Lecture Notes: Changing an Antibody Fv Against a Cupin Domain-Containing Protein

The target is a cupin domain-containing protein from unclassified Devosia.

Target sequence: MAPSITHPGFLAGAWRDFPFEPFHPGVEICRLHDEGEGGAVALLRYAKGASVPRHLHQGIETILVLEGGQSDDAGSYGAGALVINPTDTSHAVASAQGCVVLIIWAKPVLMLTS

Starting antibody Fv, with VH written H: and VL written L:, each numbered sequentially along its chain: VH: EVKLVESEGGLVQPGSSMKFSCTASGFTFSSFLMAWVRQVPGKGLEWVANISGDGKVTDYLDSLKSRFIISRDNAKNILYLQMSSLKSEDTATYYCARDESLRGFDYWGQGTTLTVSS VL: DIVMTQSQKFMSTSVGDRVSVTCKASQNIDNYLAWYQQKPGQSPKALIYSASRRHSGVPDRFTGSGSGTDFTLTINNVQSEDLAYFCQQDMGMKDTFGGGTKLEIK

Predicted starting complex, target first:
């Protein structure tokens, strides 16, 4: 039985020292736990002016904005915002300021052709 | 190791054009917003322009946007600054800088000097 | 545009002193404020981000504080290489720097 994975001091800023790697142009990822089709927990770091193309949420996507802000068709979300994207919804995301978010995927997203 | 290396500077006459390049290494270039920042001798830092990682979003110091064009080549890891209709007040050291989202400019090049003099 | 003001352009001090460099924003920038150090003939070096967080490798004698519009960089145990300090707001695509504060060290 695998033990729980813990990150003490996470909201106090421990995540600032976590390792990020490339994900999309202008966006980096730190995968905290990844079970593929069983879901994943990660941090995403958007550079200023970065965007993620329109994608379909094949399961619930939960986003907690840790710093900065991001936006989609429905609104703008600053630090401390909790955003829940229900299954079978889609959006494109942009971050003019840059941001770091905790993101939880119940299932992998499907990138939609533009 | 992150490195940013600007092309050689120069001495040009007013009204001339000049293009600087900055070669990046040691990181995934397209993951980061890149910037040009300049410093007039004896004065402070002045932000010139930003360009998003994918190159699609740019912004400029308002007084420069009609004469300066920032661009990038992500296949070659090169950042560019095209400057036209140069004036004496454009005389400065120009720095290539990497923006680390919400962390400011964490890496800077050595700087390259443009002198615009008649 | 957001204007960043460092009201003291020069500050006289001595090695070992404690000095405070101030920076004011023309509007609320929360904690999206960075500090840079520049030595003569060198590129700027990042010191502080998010108003109070030190970049890796920055000694703890540098302390950032403030939020909103008023920010302070406190330098303990000033050394002979401590020369110029710039603040920068990091709210969006435009990046605005303060005019800088130079330490004149005796």
């Amino acid at each position: 039985m695998a033990p729980s994975i813990t990150h003490p001091g996470f909201l106090a800023g421990a995540w600032r020292d976590f390792p990020f790697e490339p994900f999309h142009p202008g966006v980096e990822i730190c995968r905290l736990h990844d079970e593929g089709e069983g879901g994943a927990v990660a941090l995403l770091r958007y550079a200023k002016g970065a965007s993620v193309p329109r994608h379909l949420h094949q399961g619930i996507e939960t986003i907690l904005v840790l710093e900065g802000g991001q936006s989609d068709d429905a609104g703008s979300y600053g630090a401390g915002a909790l955003v829940i994207n229900p299954t079978d919804t889609s959006h494109a995301v942009a971050s003019a300021q840059g941001c770091v978010v905790l993101i939880i995927w119940a299932k992998p997203v499907l990138m939609l052709t533009s | 190791e992150v490195k940013l290396v600007e092309s050689e500077g120069g001495l040009v006459q007013p009204g001339s054009s000049m293009k600087f390049s900055c070669t990046a290494s040691g990181f995934t270039f397209s993951s980061f917003l890149m910037a040009w920042v300049r410093q007039v001798p004896g004065k402070g830092l002045e932000w010139v322009a930003n360009i998003s990682g994918d190159g699609k979003v740019t912004d400029y110091l308002d007084s420069l946007k009609s004469r300066f064009i920032i661009s990038r080549d992500n296949a070659k890891n090169i950042l560019y600054l095209q400057m036209s209709s140069l004036k004496s007040e454009d005389t400065a050291t120009y720095y290539c800088a990497r923006d680390e989202s919400l962390r400011g400019f964490d890496y800077w090049g050595q700087g390259t000097t443009l002198t615009v003099s008649s | 545009d957001i204007v960043m003001t460092q009201s003291q352009k020069f500050m006289s001090t001595s090695v070992g002193d404690r000095v405070s460099v101030t920076c004011k924003a023309s509007q609320n920038i929360d904690n999206y404020l960075a500090w840079y150090q520049q030595k003569p003939g060198q590129s700027p070096k990042a010191l502080i981000y998010s108003a109070s967080r030190r970049h890796s490798g920055v000694p703890d004698r540098f302390t950032g504080s403030g939020s909103g519009t008023d920010f302070t960089l406190t330098i303990n145990n000033v050394q002979s290489e401590d020369l110029a300090y710039f603040c920068q707001q990091d709210m969006g695509m435009k990046d605005t720097f303060g005019g800088g504060t130079k330490l004149e060290i005796k």

Every structure and every binding outcome in these notes is computed from models, not measured at the bench, so read each effect as a prediction.

The first mutant carries three replacements: E to D at position H:100 in CDR-H3, Y to F at position L:32 in CDR-L1, and G to R at position L:92 in CDR-L3 -> predicted affinity loss, and a large one. The starting design stays the running best. There, H:E100 forms a salt bridge with the target's R45, L:Y32 packs on the target's G68 and Q97 and hydrogen-bonds to the backbone of G68, and the backbone of L:G92 hydrogen-bonds to the target's K48. In the mutant the model no longer places the antibody with confidence, so no new contacts can be read. One plausible contributor is L:R92, which brings a positive charge close to the positive K48, but the three replacements came together and none can be blamed alone.

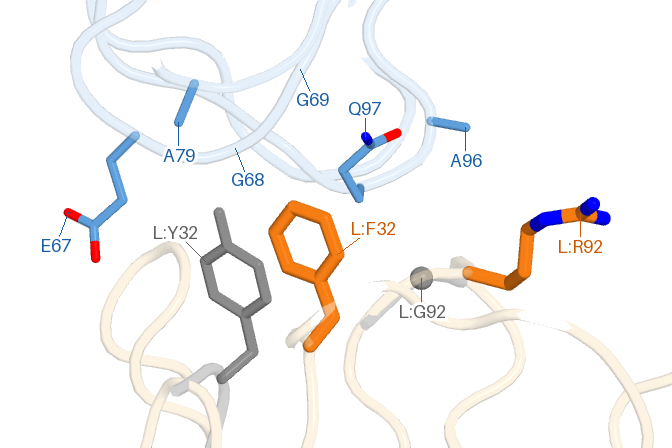
Close-up of Y to F at L:32 and G to R at L:92, old side chains gray, new ones orange, and target residues including E67, G68 and Q97 blue. Throughout, dashed lines are the polar contacts of just the one model drawn; the description keeps to bonds found in a majority of the models.

The second mutant has one replacement, V to I at position H:57 in CDR-H2. What it does, basically, is reduce binding in the prediction, by a wide margin, and it is not carried forward. In the running best, H:V57 only grazes the target's G49. Isoleucine is slightly larger and just as greasy, yet the model loses its trusted placement of the antibody. The contacts do not explain so large an effect from so small a change.

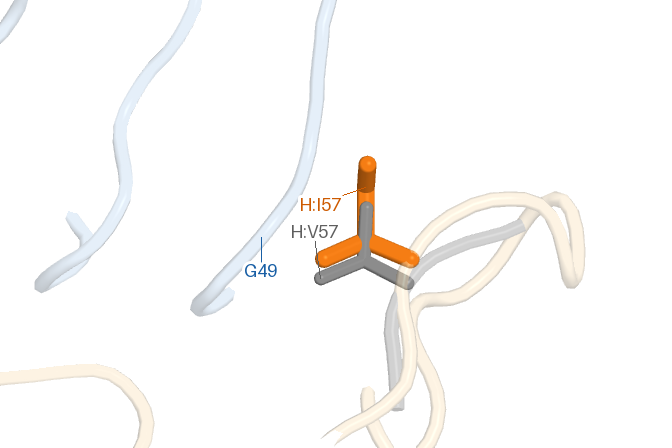
Close-up of V to I at H:57, with the target's G49.

Next comes G to T at position L:92, in CDR-L3. After this replacement, the predicted affinity for the target is lower, and the running best is unchanged. The backbone hydrogen bond from position 92 to the target's K48 is present both before and after. The listed contacts therefore do not account for the loss; perhaps the bulkier, branched side chain fits less well here than glycine.

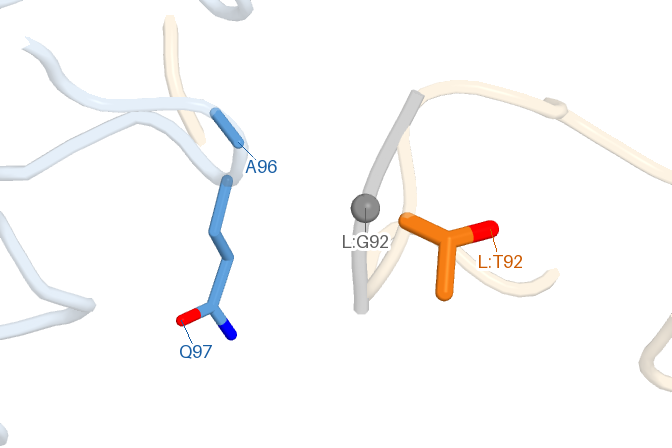
Close-up of G to T at L:92, with the target's A96 and Q97.

The fourth mutant replaces G to A at position H:53 in CDR-H2. Once it is adopted, the binder is predicted to bind the target more tightly, so this mutant becomes the running best. H:G53 lies lightly against the target's G26. H:A53 keeps that touch and adds an equally light one with the target's P25. A likely reason is that the added methyl group gives a little nonpolar surface beside a proline.

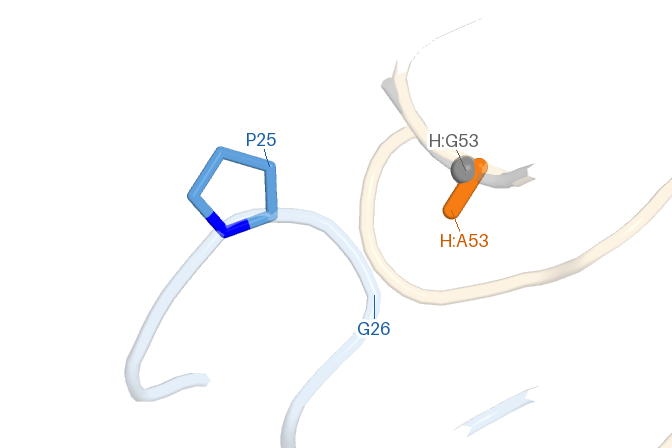
Close-up of G to A at H:53, with the target's P25 and G26.

From this new running best, E to G is made at position H:100 in CDR-H3. The replacement is predicted to be neutral for binding, and it is not carried forward. H:E100 holds a salt bridge with the target's R45, while H:G100 has no side chain to reach with and makes no steady contact. In the same model the neighboring H:D99 gains a salt bridge with the target's K48. That new charge pair may offset the lost one.

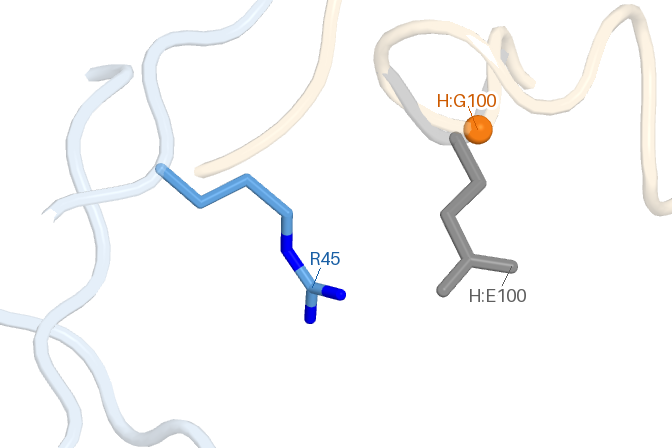
Close-up of E to G at H:100, with the target's R45.

M to L at position L:91 in CDR-L3 -> predicted affinity parity. The running best stays in place. Methionine and leucine are both nonpolar and of similar size, and either one just grazes the target's Q97. Around them, L:Y32 trades its packing on Q97 for a hydrogen bond to it, and H:L102 no longer packs on Q97. These small exchanges seem to cancel out.

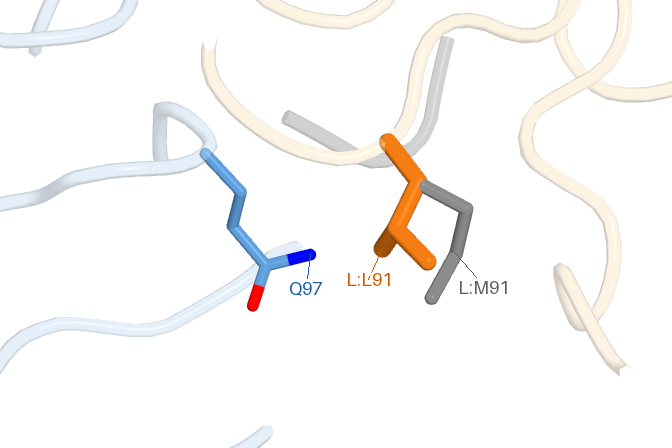
Close-up of M to L at L:91, with the target's Q97.

Now three heavy-chain replacements arrive together: S to E at position H:31 and L to Y at position H:33, both in CDR-H1, and V to Q at position H:57 in CDR-H2. What they do, basically, is reduce predicted binding severely, and the running best is kept. Beforehand, H:S31 packs on the target's E28, H:L33 packs on K48, and H:V57 brushes G49. Afterward the model gives no dependable placement. A glutamate at H:31 would set negative charge near the negative E28, which may hurt, though the trial cannot separate it from the other two replacements.

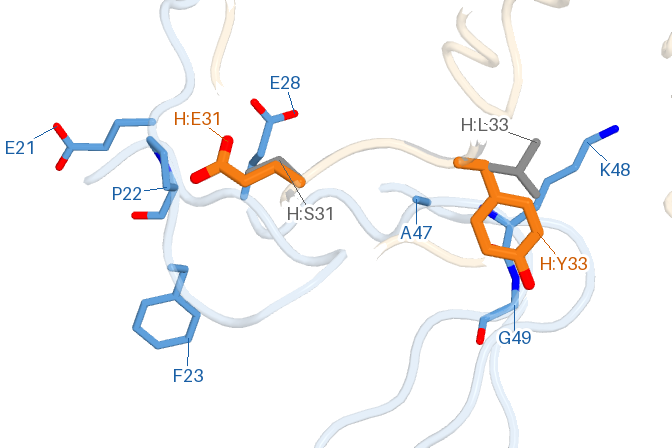
Close-up of L to Y at H:33 and S to E at H:31, laid onto the earlier design's pose, with target residues including P22, E28, K48 and G49.

Another heavy-chain trio follows: F to W at position H:32 in CDR-H1, with D to E at position H:99 and R to K at position H:103 in CDR-H3. After these replacements, the predicted affinity for the target is far lower, and the running best stands. In it, H:F32 lightly touches the target's E28, H:D99 lightly touches K48, and H:R103 sits near R45, a residue of like charge. Lysine keeps that positive charge, so it offers no obvious relief. The mutant's placement is too uncertain to interpret, and the contacts do not say which replacement matters.

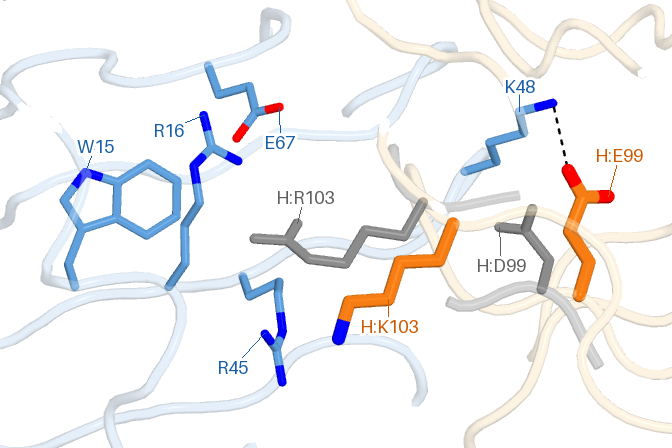
Close-up of R to K at H:103 and D to E at H:99, with target residues including R16, R45, K48 and E67.

The next mutant changes D to S at position L:90 in CDR-L3. Once it is adopted, the binder is predicted to bind the target much more loosely, so it is set aside. L:D90 makes a salt bridge with the target's K48. Serine is small and uncharged, so it probably offers K48 neither a charge partner nor much surface, and the modeled placement becomes unreliable.

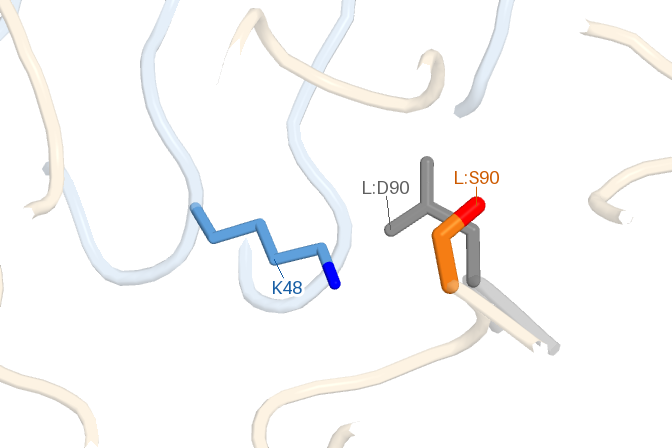
Close-up of D to S at L:90, with the target's K48.

Three replacements come next: S to N at position H:30 in CDR-H1, D to E at position H:99 in CDR-H3, and G to S at position L:92 in CDR-L3. Together they are predicted to be favorable for binding, and this mutant becomes the running best. The backbone hydrogen bonds from H:30 to the target's G26 and from L:92 to K48 both persist. The visible change is at H:99, where aspartate's light touch on K48 becomes a salt bridge from glutamate. The longer acidic side chain may reach the lysine better, but the gain belongs to the group.

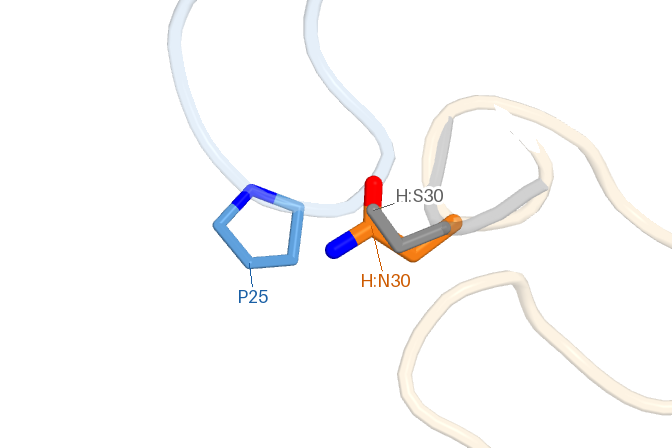
Close-up of S to N at H:30, with the target's P25.

D to Y at position L:90 in CDR-L3 -> predicted affinity gain. The mutant becomes the running best. The salt bridge from L:D90 to the target's K48 disappears, and the backbone of L:Y90 hydrogen-bonds to K48 instead. H:E100 also stops packing on R45. Negative charge at L:90 is therefore not essential in this background, where H:E99 and L:D95 still pair with K48. Tyrosine's large aromatic side chain may supply useful surface, although the listed contacts do not show it.

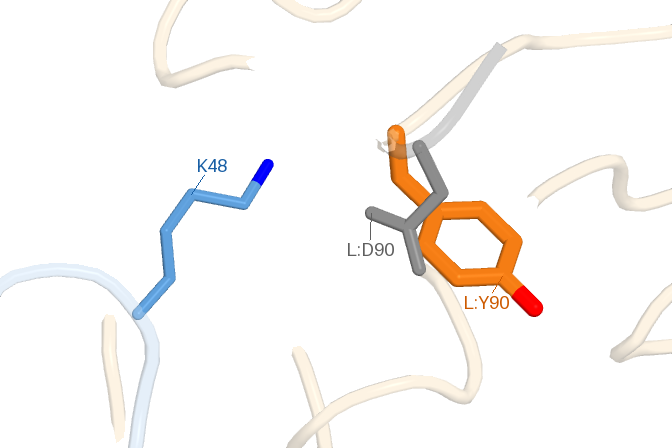
Close-up of D to Y at L:90, with the target's K48.

V to I at position H:57 is now tried on the new running best. What it does, basically, is leave predicted binding as it was, and it is not carried forward. The valine brushes the target's G49, and the larger isoleucine packs on it. That extra contact brings no predicted gain. The same replacement was heavily unfavorable in the starting design, so its effect depends on the background.

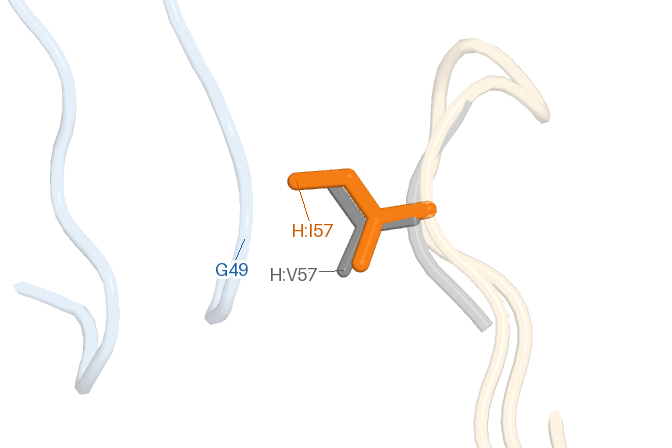
Close-up of V to I at H:57 in the later background, with the target's G49.

The next mutant combines E to D at position H:99 in CDR-H3 with S to W at position L:92 and D to E at position L:95, both in CDR-L3. After these replacements, the predicted affinity for the target is far lower, and the running best holds. All three positions contact the target's K48: H:E99 and L:D95 by salt bridges, L:S92 by a backbone hydrogen bond. Both acidic replacements keep their charge, so the large tryptophan may be what crowds this region. With no confident placement, that remains a guess.

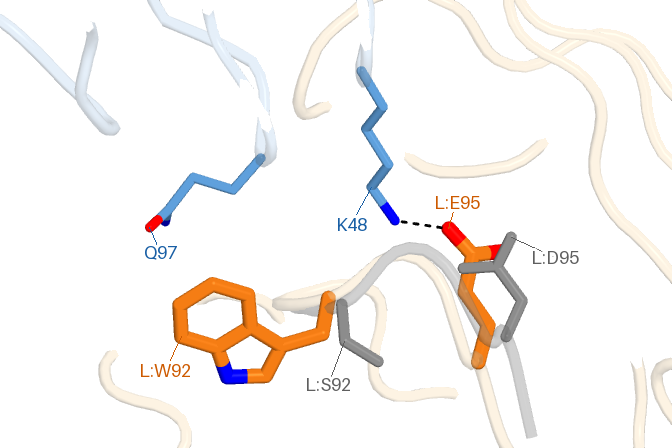
Close-up of S to W at L:92 and D to E at L:95, with the target's K48 and Q97.

V to I at position H:57, E to G at position H:100 and M to S at position L:91 are then combined. Once this mutant is adopted, the binder is predicted to bind the target as before, and the running best remains. H:I57 packs on the target's G49, and the backbone of L:S91 gains a hydrogen bond to Q97. Against that, the salt bridge from H:E100 to R45 and the backbone hydrogen bond from L:Y90 to K48 are lost. The gains and losses appear to balance.

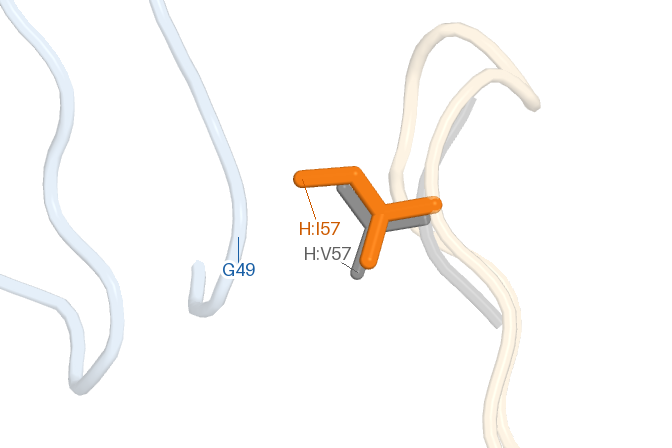
Close-up of V to I at H:57 in the triple mutant, with the target's G49.

The last mutant puts Y to F at position L:32 in CDR-L1 together with Y to D at position L:90 and M to L at position L:91 in CDR-L3. The combination is predicted to be strongly unfavorable for binding, so the running best is kept. L:D90 regains a salt bridge with the target's K48, H:E100 again packs on R45, and L:F32 packs on G68 where L:Y32 packed on Q97. L:L91 still only grazes Q97. Losing tyrosine's hydroxyl at L:32 and its aromatic ring at L:90 may both matter, but the contacts alone do not explain so large a drop.

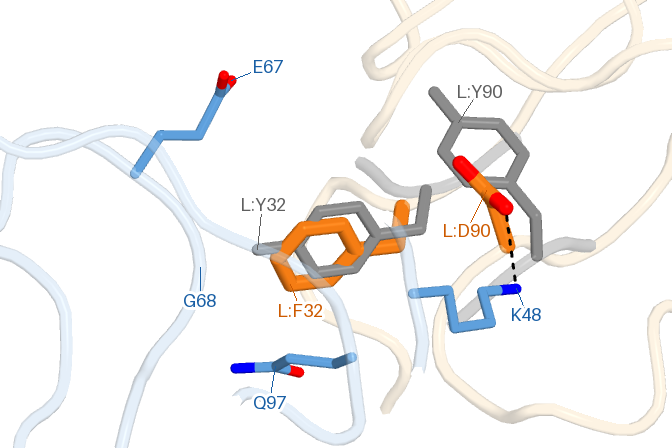
Close-up of Y to F at L:32 and Y to D at L:90, with the target's K48, E67, G68 and Q97.

The overall best is the mutant from the D to Y replacement at L:90. It carries N at H:30, A at H:53, E at H:99, Y at L:90 and S at L:92, and it is predicted to bind far better than the starting design.

Final design, VH then VL: VH: EVKLVESEGGLVQPGSSMKFSCTASGFTFNSFLMAWVRQVPGKGLEWVANISADGKVTDYLDSLKSRFIISRDNAKNILYLQMSSLKSEDTATYYCAREESLRGFDYWGQGTTLTVSS VL: DIVMTQSQKFMSTSVGDRVSVTCKASQNIDNYLAWYQQKPGQSPKALIYSASRRHSGVPDRFTGSGSGTDFTLTINNVQSEDLAYFCQQYMSMKDTFGGGTKLEIK

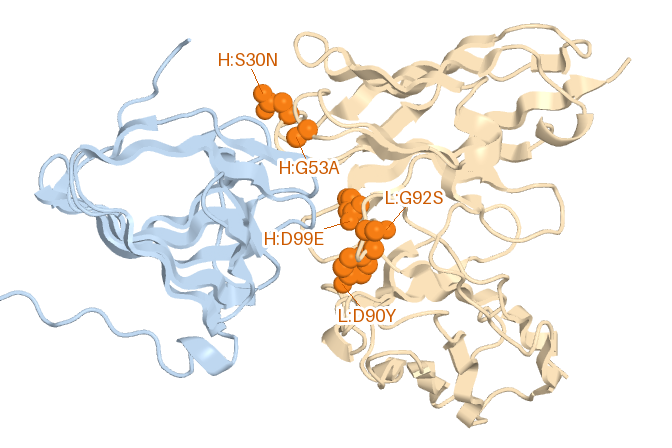
The whole final complex, target pale blue and binder pale orange, with the side chains that differ from the start as orange spheres.

What does this target want from a binder? The predictions favor an interface centered on the target's K48. Acidic side chains at H:99 and L:95 pair with its charge, H:L33 and L:M93 pack on it, and the backbones of L:90 and L:92 hydrogen-bond to it. At H:99 glutamate looks preferable to aspartate, though it was only ever tested in groups, one of which lost. At L:90 tyrosine beats aspartate, and small, neutral serine is best avoided. At L:92 serine sits in a winning group, threonine alone is worse, and arginine and tryptophan appear only in losing groups, so keep that side chain small.

Near the target's P25 and G26, the predictions favor a small nonpolar alanine at H:53, and asparagine at H:30 is acceptable. H:L102 packs across E67, G68, G98 and C99; it was never replaced, so keeping it is prudent rather than proven. The salt bridge from H:E100 to R45 looks dispensable, since glycine there costs nothing in the prediction. L:91 tolerates leucine, and H:57 gains nothing from isoleucine. Be wary of phenylalanine at L:32 and glutamate at H:31, both seen only in losing combinations, where the blame is shared.